# Interface mutations in a nanobody designed against D-aminoacyl-tRNA deacylase

Target, bacterial D-aminoacyl-tRNA deacylase: MRTLVQRVTQAAVTVDSRTVGSIERGLLVFVGVGREDTVDEAEWLAKRVAGLRVFETPDGKMNLSVNEVGGSVLAVPQFTLYGECRKGMRPDFINAAPPDAARPVFDAFVDALRREKATVATGAFREHMHVTLVNDGPVTLWIERAHAASGAQAPVGVQ

Starting nanobody, numbered sequentially along the chain: QVQLQESGGGLVQAGGSLRLSCAASGSSVDELIMDWDRQAPGKQRELVATISNGGSTKYADSVKGRFTISRDNAKNTVYLQMNSLKPEDTAVYYCNAWIVESISKAAQYWGQGTQVTVSS

The predicted pose of the binder on its target:
């Protein structure tokens, strides 16, 4: 499961000129679901996102979570985070979960964020979305959790 | 609208072979990510094989080395070649597909299924 997290002063998702989700200060989170992902990967990532200390204290140190600043999370389903681009100019999506498999895992991520006491808005699953945002920093983080069914440990973060 | 039609199922003796076909209409098969799933009586549906829009393939461990997924763009058809069949392969086999041409409108389509019965 893959997330691209951006610290924002505002973000919104529109579909056919209708706002379907919006936040002020908080985190915009693009969420990609892989074929082997379960509720376990969604719950782990939700705890990471809710607990990220990327908001500044008055002294300018990144030391506060989204909840500690009274911010919100905008979660946007984004299967294109699984686009393989190294083997040609057309992205290959072999590892992205199909829509029917991805929806329950995305919903589990949103539910887990709410259990972590985050205020959560969402994009529209299977819709053409326009995403507007103001990245504040900028601060952009890649966080992923691979399913470990074969005992393999998923990599954490970008190295 | 994508439509999928499975064929090639039937009764086969253990150790035999079958070739399943999934004919697509409403889109070219090289624009689709296509899966073969199966469901045995009283069991959950499981993924068997995948062929991506880029031609990459994946297989379930239970069928690896015995089954081969392929496509024929001229016939707009995806195939599942099933060799060394076992009674445990007895199931209804479904093809399904989703389109990535519209990134935000990815729709998933299902065939009606074809029965495979492997006798011992």
């Amino acid at each position: 499961m893959r997330t691209l997290v951006q610290r924002v002063t505002q973000a919104a998702v529109t579909v056919d000129s209708r706002t379907v989700g919006s936040i002020e200060r908080g985190l915009l989170v693009f969420v990609g679901v892989g074929r082997e992902d379960t509720v376990d990967e969604a719950e782990w990532l939700a705890k990471r996102v809710a607990g990220l200390r990327v908001f500044e204290t008055p002294d300018g140190k990144m030391n506060l979570s989204v909840n500690e600043v009274g911010g919100s999370v905008l979660a946007v389903p984004q299967f294109t985070l699984y686009g393989e681009c190294r083997k040609g100019m057309r992205p290959d999506f072999i590892n992205a979960a199909p829509p029917d498999a991805a929806r329950p895992v995305f919903d589990a991520f949103v539910d887990a964020l709410r259990r972590e006491k985050a205020t959560v808005a969402t994009g529209a699953f299977r819709e053409h979305m326009h995403v507007t945002l103001v990245n504040d920093g900028p601060v952009t983080l890649w966080i992923e959790r691979a399913h470990a069914a074969s005992g393999a440990q998923a990599p954490v973060g970008v190295q | 609208q994508v439509q999928l039609q499975e064929s090639g199922g039937g009764l086969v003796q253990a150790g035999g072979s079958l070739r399943l076909s999934c004919a697509a209409s409403g889109s070219s098969v090289d624009e689709l990510i296509m899966d073969w799933d199966r469901q045995a009586p009283g069991k959950q549906r499981e993924l068997v094989a995948t062929i991506s829009n880029g031609g990459s393939t994946k297989y379930a461990d239970s069928v690896k080395g015995r089954f081969t997924i392929s496509r024929d763009n001229a016939k707009n058809t995806v195939y599942l070649q099933m060799n060394s069949l076992k009674p445990e392969d007895t199931a209804v086999y479904y093809c399904n597909a989703w389109i990535v041409e519209s990134i935000s409108k990815a729709a998933q389509y299902w065939g009606q299924g074809t029965q495979v019965t492997v006798s011992s």

All structures and binding effects described here were computed, and however plausible, none was measured.

## I33L

Binder I33, in CDR1, packed against target F93. With I33L applied, predicted binding persisted essentially unchanged. Leucine met the same ring, suggesting that either hydrophobic isomer could serve. The starting design remained the incumbent.

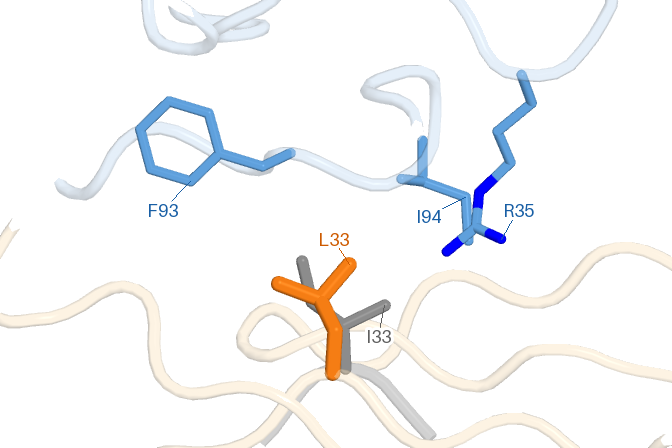
I33L near target R35, F93 and I94, with the old side chain gray, the new one orange and target residues blue. Only one of the repeated predictions is pictured each time, with dashes for its possible hydrogen bonds; the text goes by what most predictions agree on, which may be fewer bonds.

## E31Y

Binder E31, also in CDR1, only grazed target R90. In our computational screen, E31Y was predicted to leave binding about the same. Tyrosine packed against R90, but the added contact may merely have offset the loss of a negative charge near the arginine. The mutation was not kept.

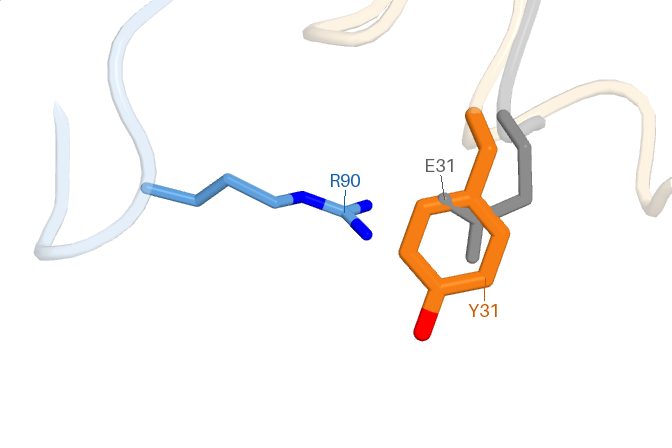
E31Y beside target R90.

## N53K

Binder N53, in CDR2, hydrogen-bonded to the backbone of target P91 and F93. Predicted binding after N53K was weaker. Lysine lost those bonds and brought a positive charge close to target R90, while binder S56 lost its packing on target I94. Missing bonds and charge repulsion probably both contributed, and asparagine was retained.

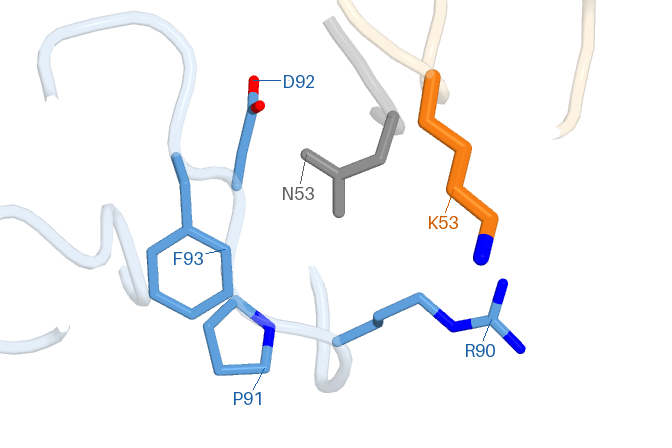
N53K with target R90, P91, D92 and F93.

## K58R

Binder K58, in CDR2, packed on target I94 and hydrogen-bonded to N95. When K58R was applied, modelled binding held roughly steady. Arginine preserved these interactions, adding packing on target R35 and a salt bridge to E36. Exposed salt bridges often yield little because they compete with water, which may explain the result. The incumbent stood.

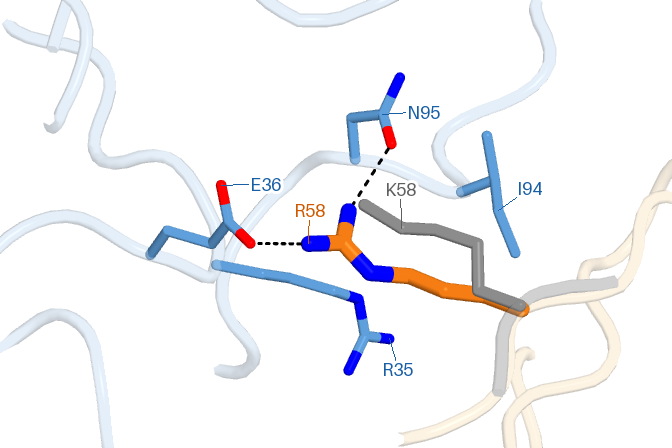
K58R among target R35, E36, I94 and N95.

## V100P

Binder V100, in CDR3, lay against target F79 and F93. Our screen predicted that V100P would strengthen binding. Proline packed on F93 but no longer on F79 in this model, and binder Q108 gained contact with target P98. The contacts alone did not explain the gain, although proline may have stiffened CDR3 in a suitable conformation. This variant became the incumbent.

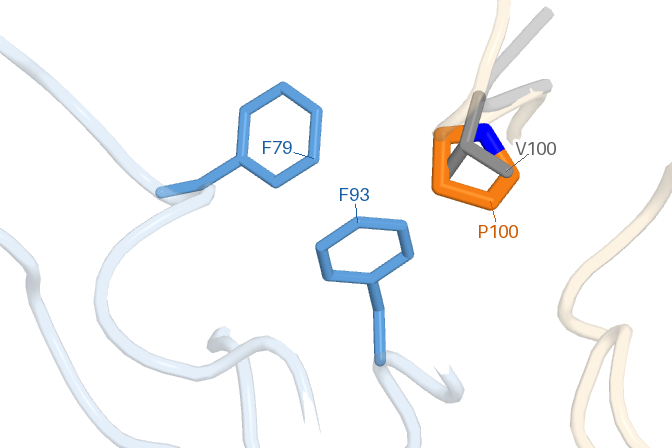
V100P next to target F79 and F93.

## Q108L

Binder Q108, in CDR3, packed on target P98, P99 and D100 and hydrogen-bonded to the D100 backbone. Binding after Q108L was computed to be weaker. Leucine kept only the packing on D100, and binder framework residue W110 lost its own hydrogen bond to that aspartate.

Elsewhere, binder I103 gained contact with target H128, whereas binder S104 lost it and binder T50 left target I94. Removing the polar amide beside D100 was the likeliest cause of the decline, and the variant was discarded.

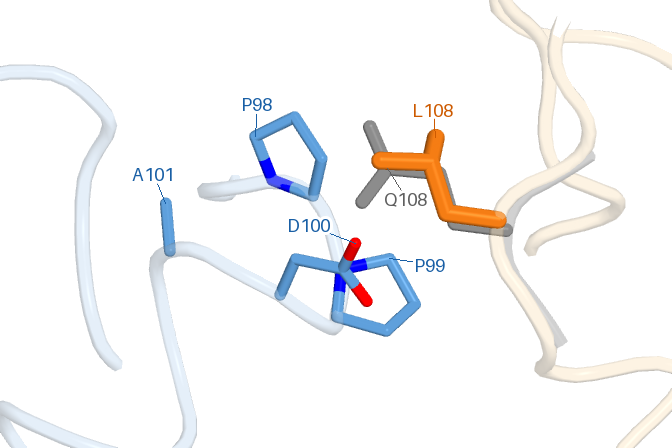
Q108L with target P98, P99, D100 and A101.

## S56N

Binder S56, in CDR2, hydrogen-bonded to target D92 and packed on I94. With S56N in place, predicted binding was much as before. Asparagine kept the bond to D92 but not the I94 contact, while the backbone of binder G54 gained a bond to D92. These changes may have balanced out, and serine stayed.

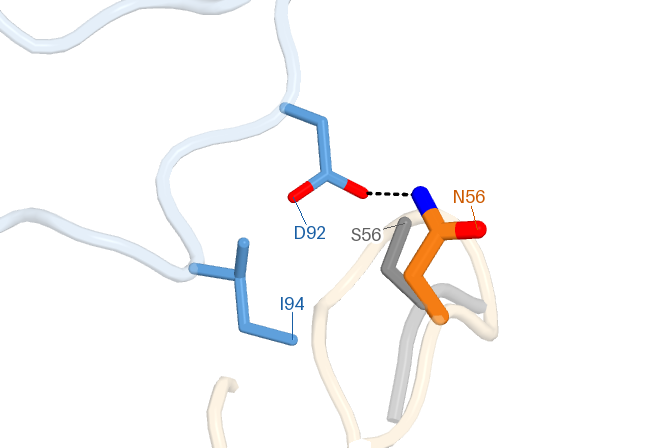
S56N beside target D92 and I94.

## I33V and A107S

Binder I33 packed on target F93, whereas A107, in CDR3, had no consistent target contact. In our computational screen, I33V with A107S was predicted to strengthen binding. V33 only brushed target R35 and F93, and S107 lightly touched target P99 and R126. Binder I103 replaced S104 against target H128, and binder Q108 lost contact with target P98.

These shifts offered no clear explanation, and neither mutation could be credited alone. Both were carried forward in the new incumbent.

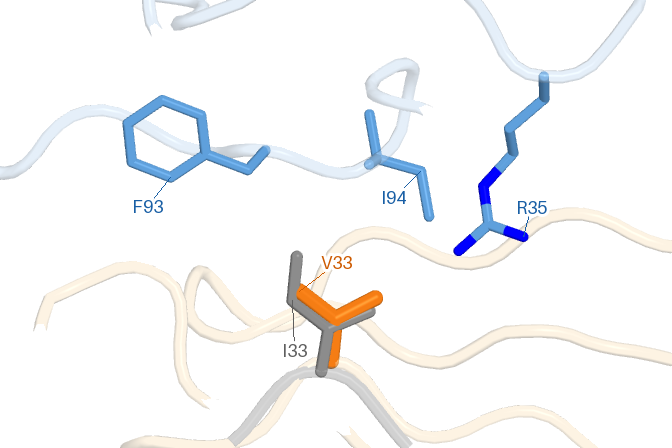
I33V near target R35, F93 and I94.

## I103P

Binder I103, in CDR3, rested on target H128. Modelled binding after I103P was about the same. Proline made only glancing contact with target R126, E127 and H128, suggesting that close packing here contributed little. The incumbent was unchanged.

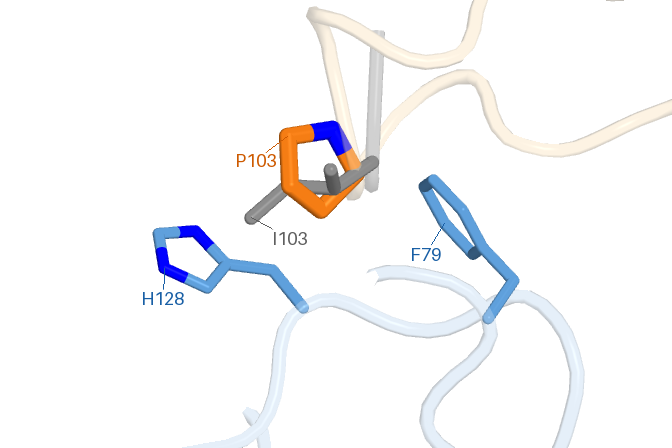
I103P with target F79 and H128.

## S107Y and Q108V

Binder S107 lightly touched target P99 and R126, while Q108 packed on target P99 and D100 and bonded to the D100 backbone. When S107Y and Q108V were applied together, predicted binding weakened. Tyrosine merely grazed R126. Valine kept the packing but could not form the hydrogen bond, and binder W110 again lost its bond to D100.

The resemblance to Q108L suggested a need for the glutamine, although a cost from tyrosine could not be excluded. Neither mutation was kept.

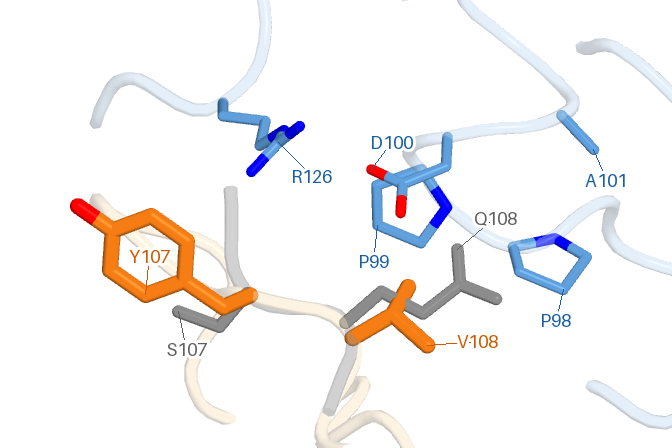
S107Y and Q108V with target P98, P99, D100, A101 and R126.

## G54V

Binder G54, in CDR2, made only marginal contact with target D92. Our screen predicted stronger binding for G54V. Valine packed on target R90 and D92, and binder N53 gained a backbone hydrogen bond to R90, although binder S56 lost contact with target I94. The branched side chain probably covered surface that glycine had left open and steadied CDR2 against the target loop. This variant became the incumbent.

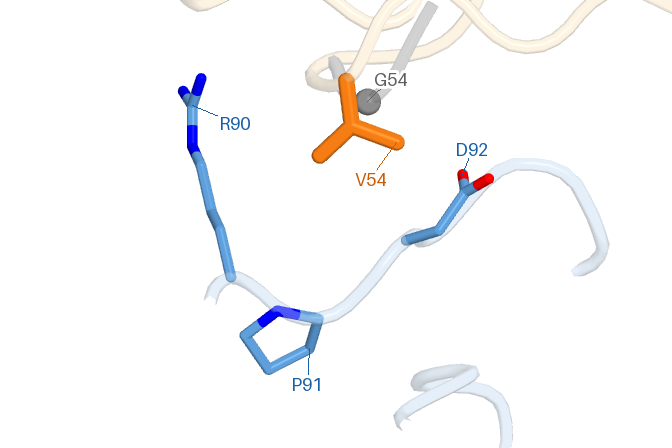
G54V beside target R90, P91 and D92.

## I103P in the V54 background

Binder I103 still packed on target H128 in the new incumbent. Predicted binding after I103P was again about the same. Proline once more skimmed target R126, E127 and H128, so the position appeared tolerant in both backgrounds. Isoleucine was retained.

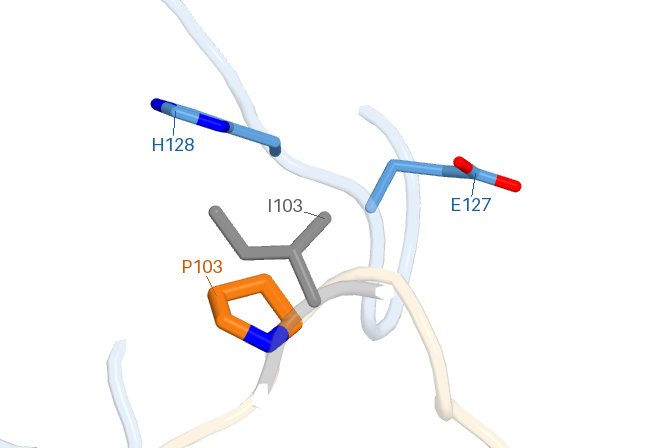
I103P near target E127 and H128.

## S52P and S107F

Binder S52, in CDR2, hydrogen-bonded to target D92 and packed on I94, while S107 barely reached target R126. With S52P and S107F applied, predicted binding fell sharply. The complex could not be modelled with confidence, so no new contacts could be assigned.

Proline lacks the serine hydroxyl and may have distorted CDR2, while phenylalanine may have been too bulky at position 107. The two effects could not be separated, and the variant was discarded.

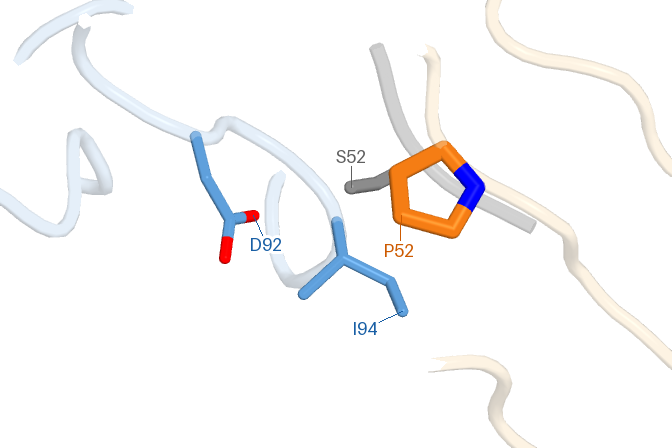
S52P with target D92 and I94.

## N53D

Binder N53 hydrogen-bonded to the backbone of target P91 and F93 and made a backbone bond with R90. In our computational screen, N53D was predicted to weaken binding. Aspartate exchanged those bonds for a salt bridge to R90 and sat close to the like-charged target D92. Binder D30 also lost its backbone bond to R90, and binder V33 its packing on F93.

Together with N53K, this suggested that a site flanked by opposite charges suited a neutral amide better than either charge. The incumbent stood.

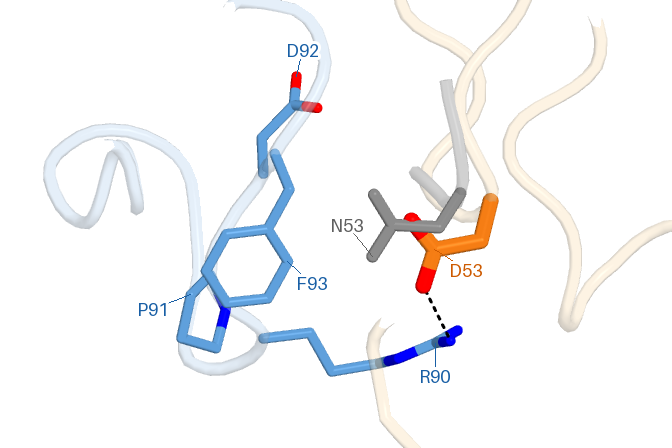
N53D with target R90, P91, D92 and F93.

## M34V

Binder M34, in CDR1, had no sustained contact with the target. Computed binding after M34V was essentially the same. Valine also stayed clear of the target, which probably explained the neutral result, although neighbouring V33 lost its packing on target F93. Methionine was retained.

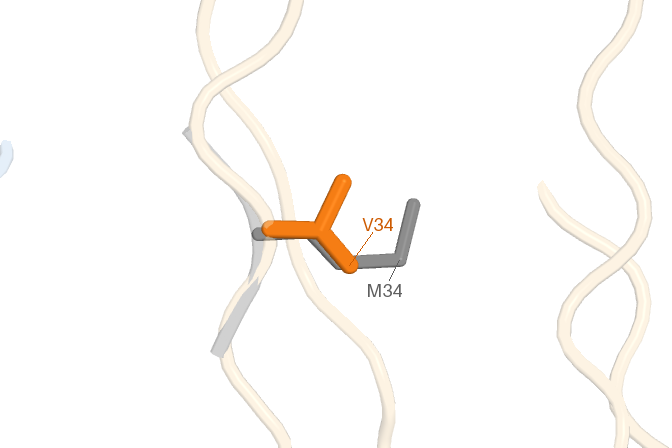
M34V, with no target residue close enough to be drawn.

## V54S

Binder V54 packed on target R90 and D92. When V54S was applied, modelled binding weakened. Serine reached D92 but not R90, and binder S56 replaced T50 against target I94. Like glycine, serine was probably too small to span R90 and D92, and valine was kept.

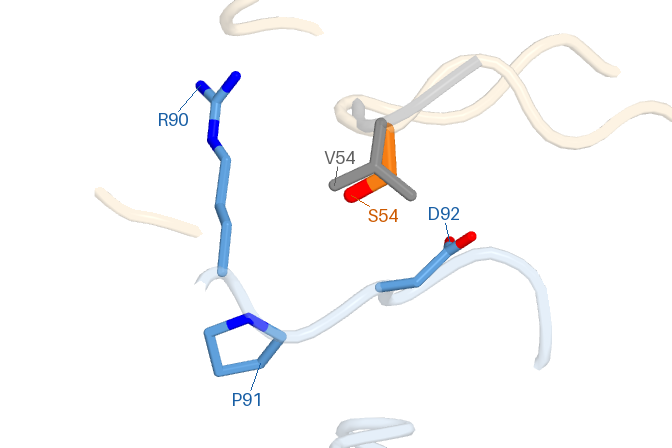
V54S beside target R90, P91 and D92.

## I103T

Binder I103 lay against target H128. Our screen predicted that I103T would leave binding about the same. Threonine made only faint contact with target E127 and H128, which, as with proline, suggested that little depended on this side chain. The incumbent remained in place.

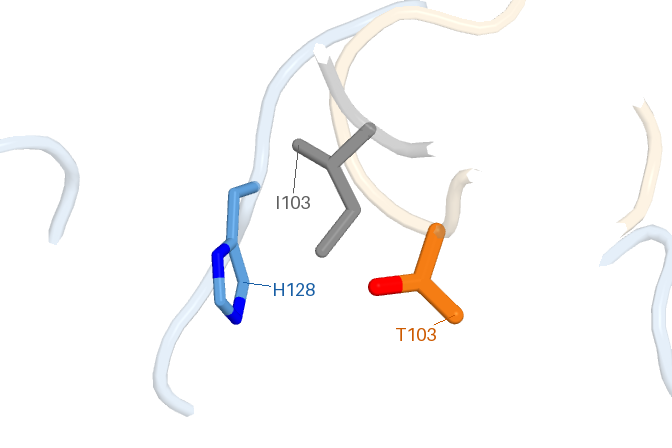
I103T near target H128, with the previous binder superimposed on the new pose.

## Final design and target preferences

The best design carried I33V, G54V, V100P and A107S. It was predicted to bind far better than the starting nanobody, with a confidently modelled interface.

Final sequence: QVQLQESGGGLVQAGGSLRLSCAASGSSVDELVMDWDRQAPGKQRELVATISNVGSTKYADSVKGRFTISRDNAKNTVYLQMNSLKPEDTAVYYCNAWIPESISKASQYWGQGTQVTVSS

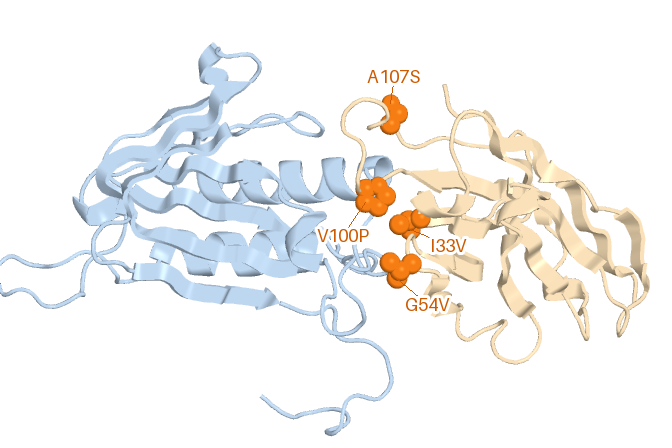
The final complex, with the target pale blue, the binder pale orange and side chains that differ from the start as orange spheres.

The predictions favored a close, largely neutral fit of CDR2 to the target loop from R90 to N95. Binder position 53 was best served by asparagine, which bonded to the target backbone, and position 54 by valine, which covered R90 and D92. Small polar side chains at 52 and 56 bonded to target D92, while binder T50 and K58 packed on target I94.

Target F79 and F93 were met by hydrophobic side chains. In the final model, the favored proline at binder position 100 packed on both rings, V33 touched F93, and W98 covered target F79, A96, P98 and P99. Target D100 favored hydrogen-bond donors, supplied by binder Q108 and W110. Salt bridges joined binder D35 to target R35 and binder E101 to target R90, but these positions, like W98, were not varied. Binder positions 31, 34, 58 and 103 tolerated the substitutions tried without predicted gain.

The predictions argued against either charge at binder position 53, glycine or serine at 54, and an aliphatic replacement for Q108. Proline at 52 and aromatic residues at 107 also warranted caution, although they were tested only alongside other mutations.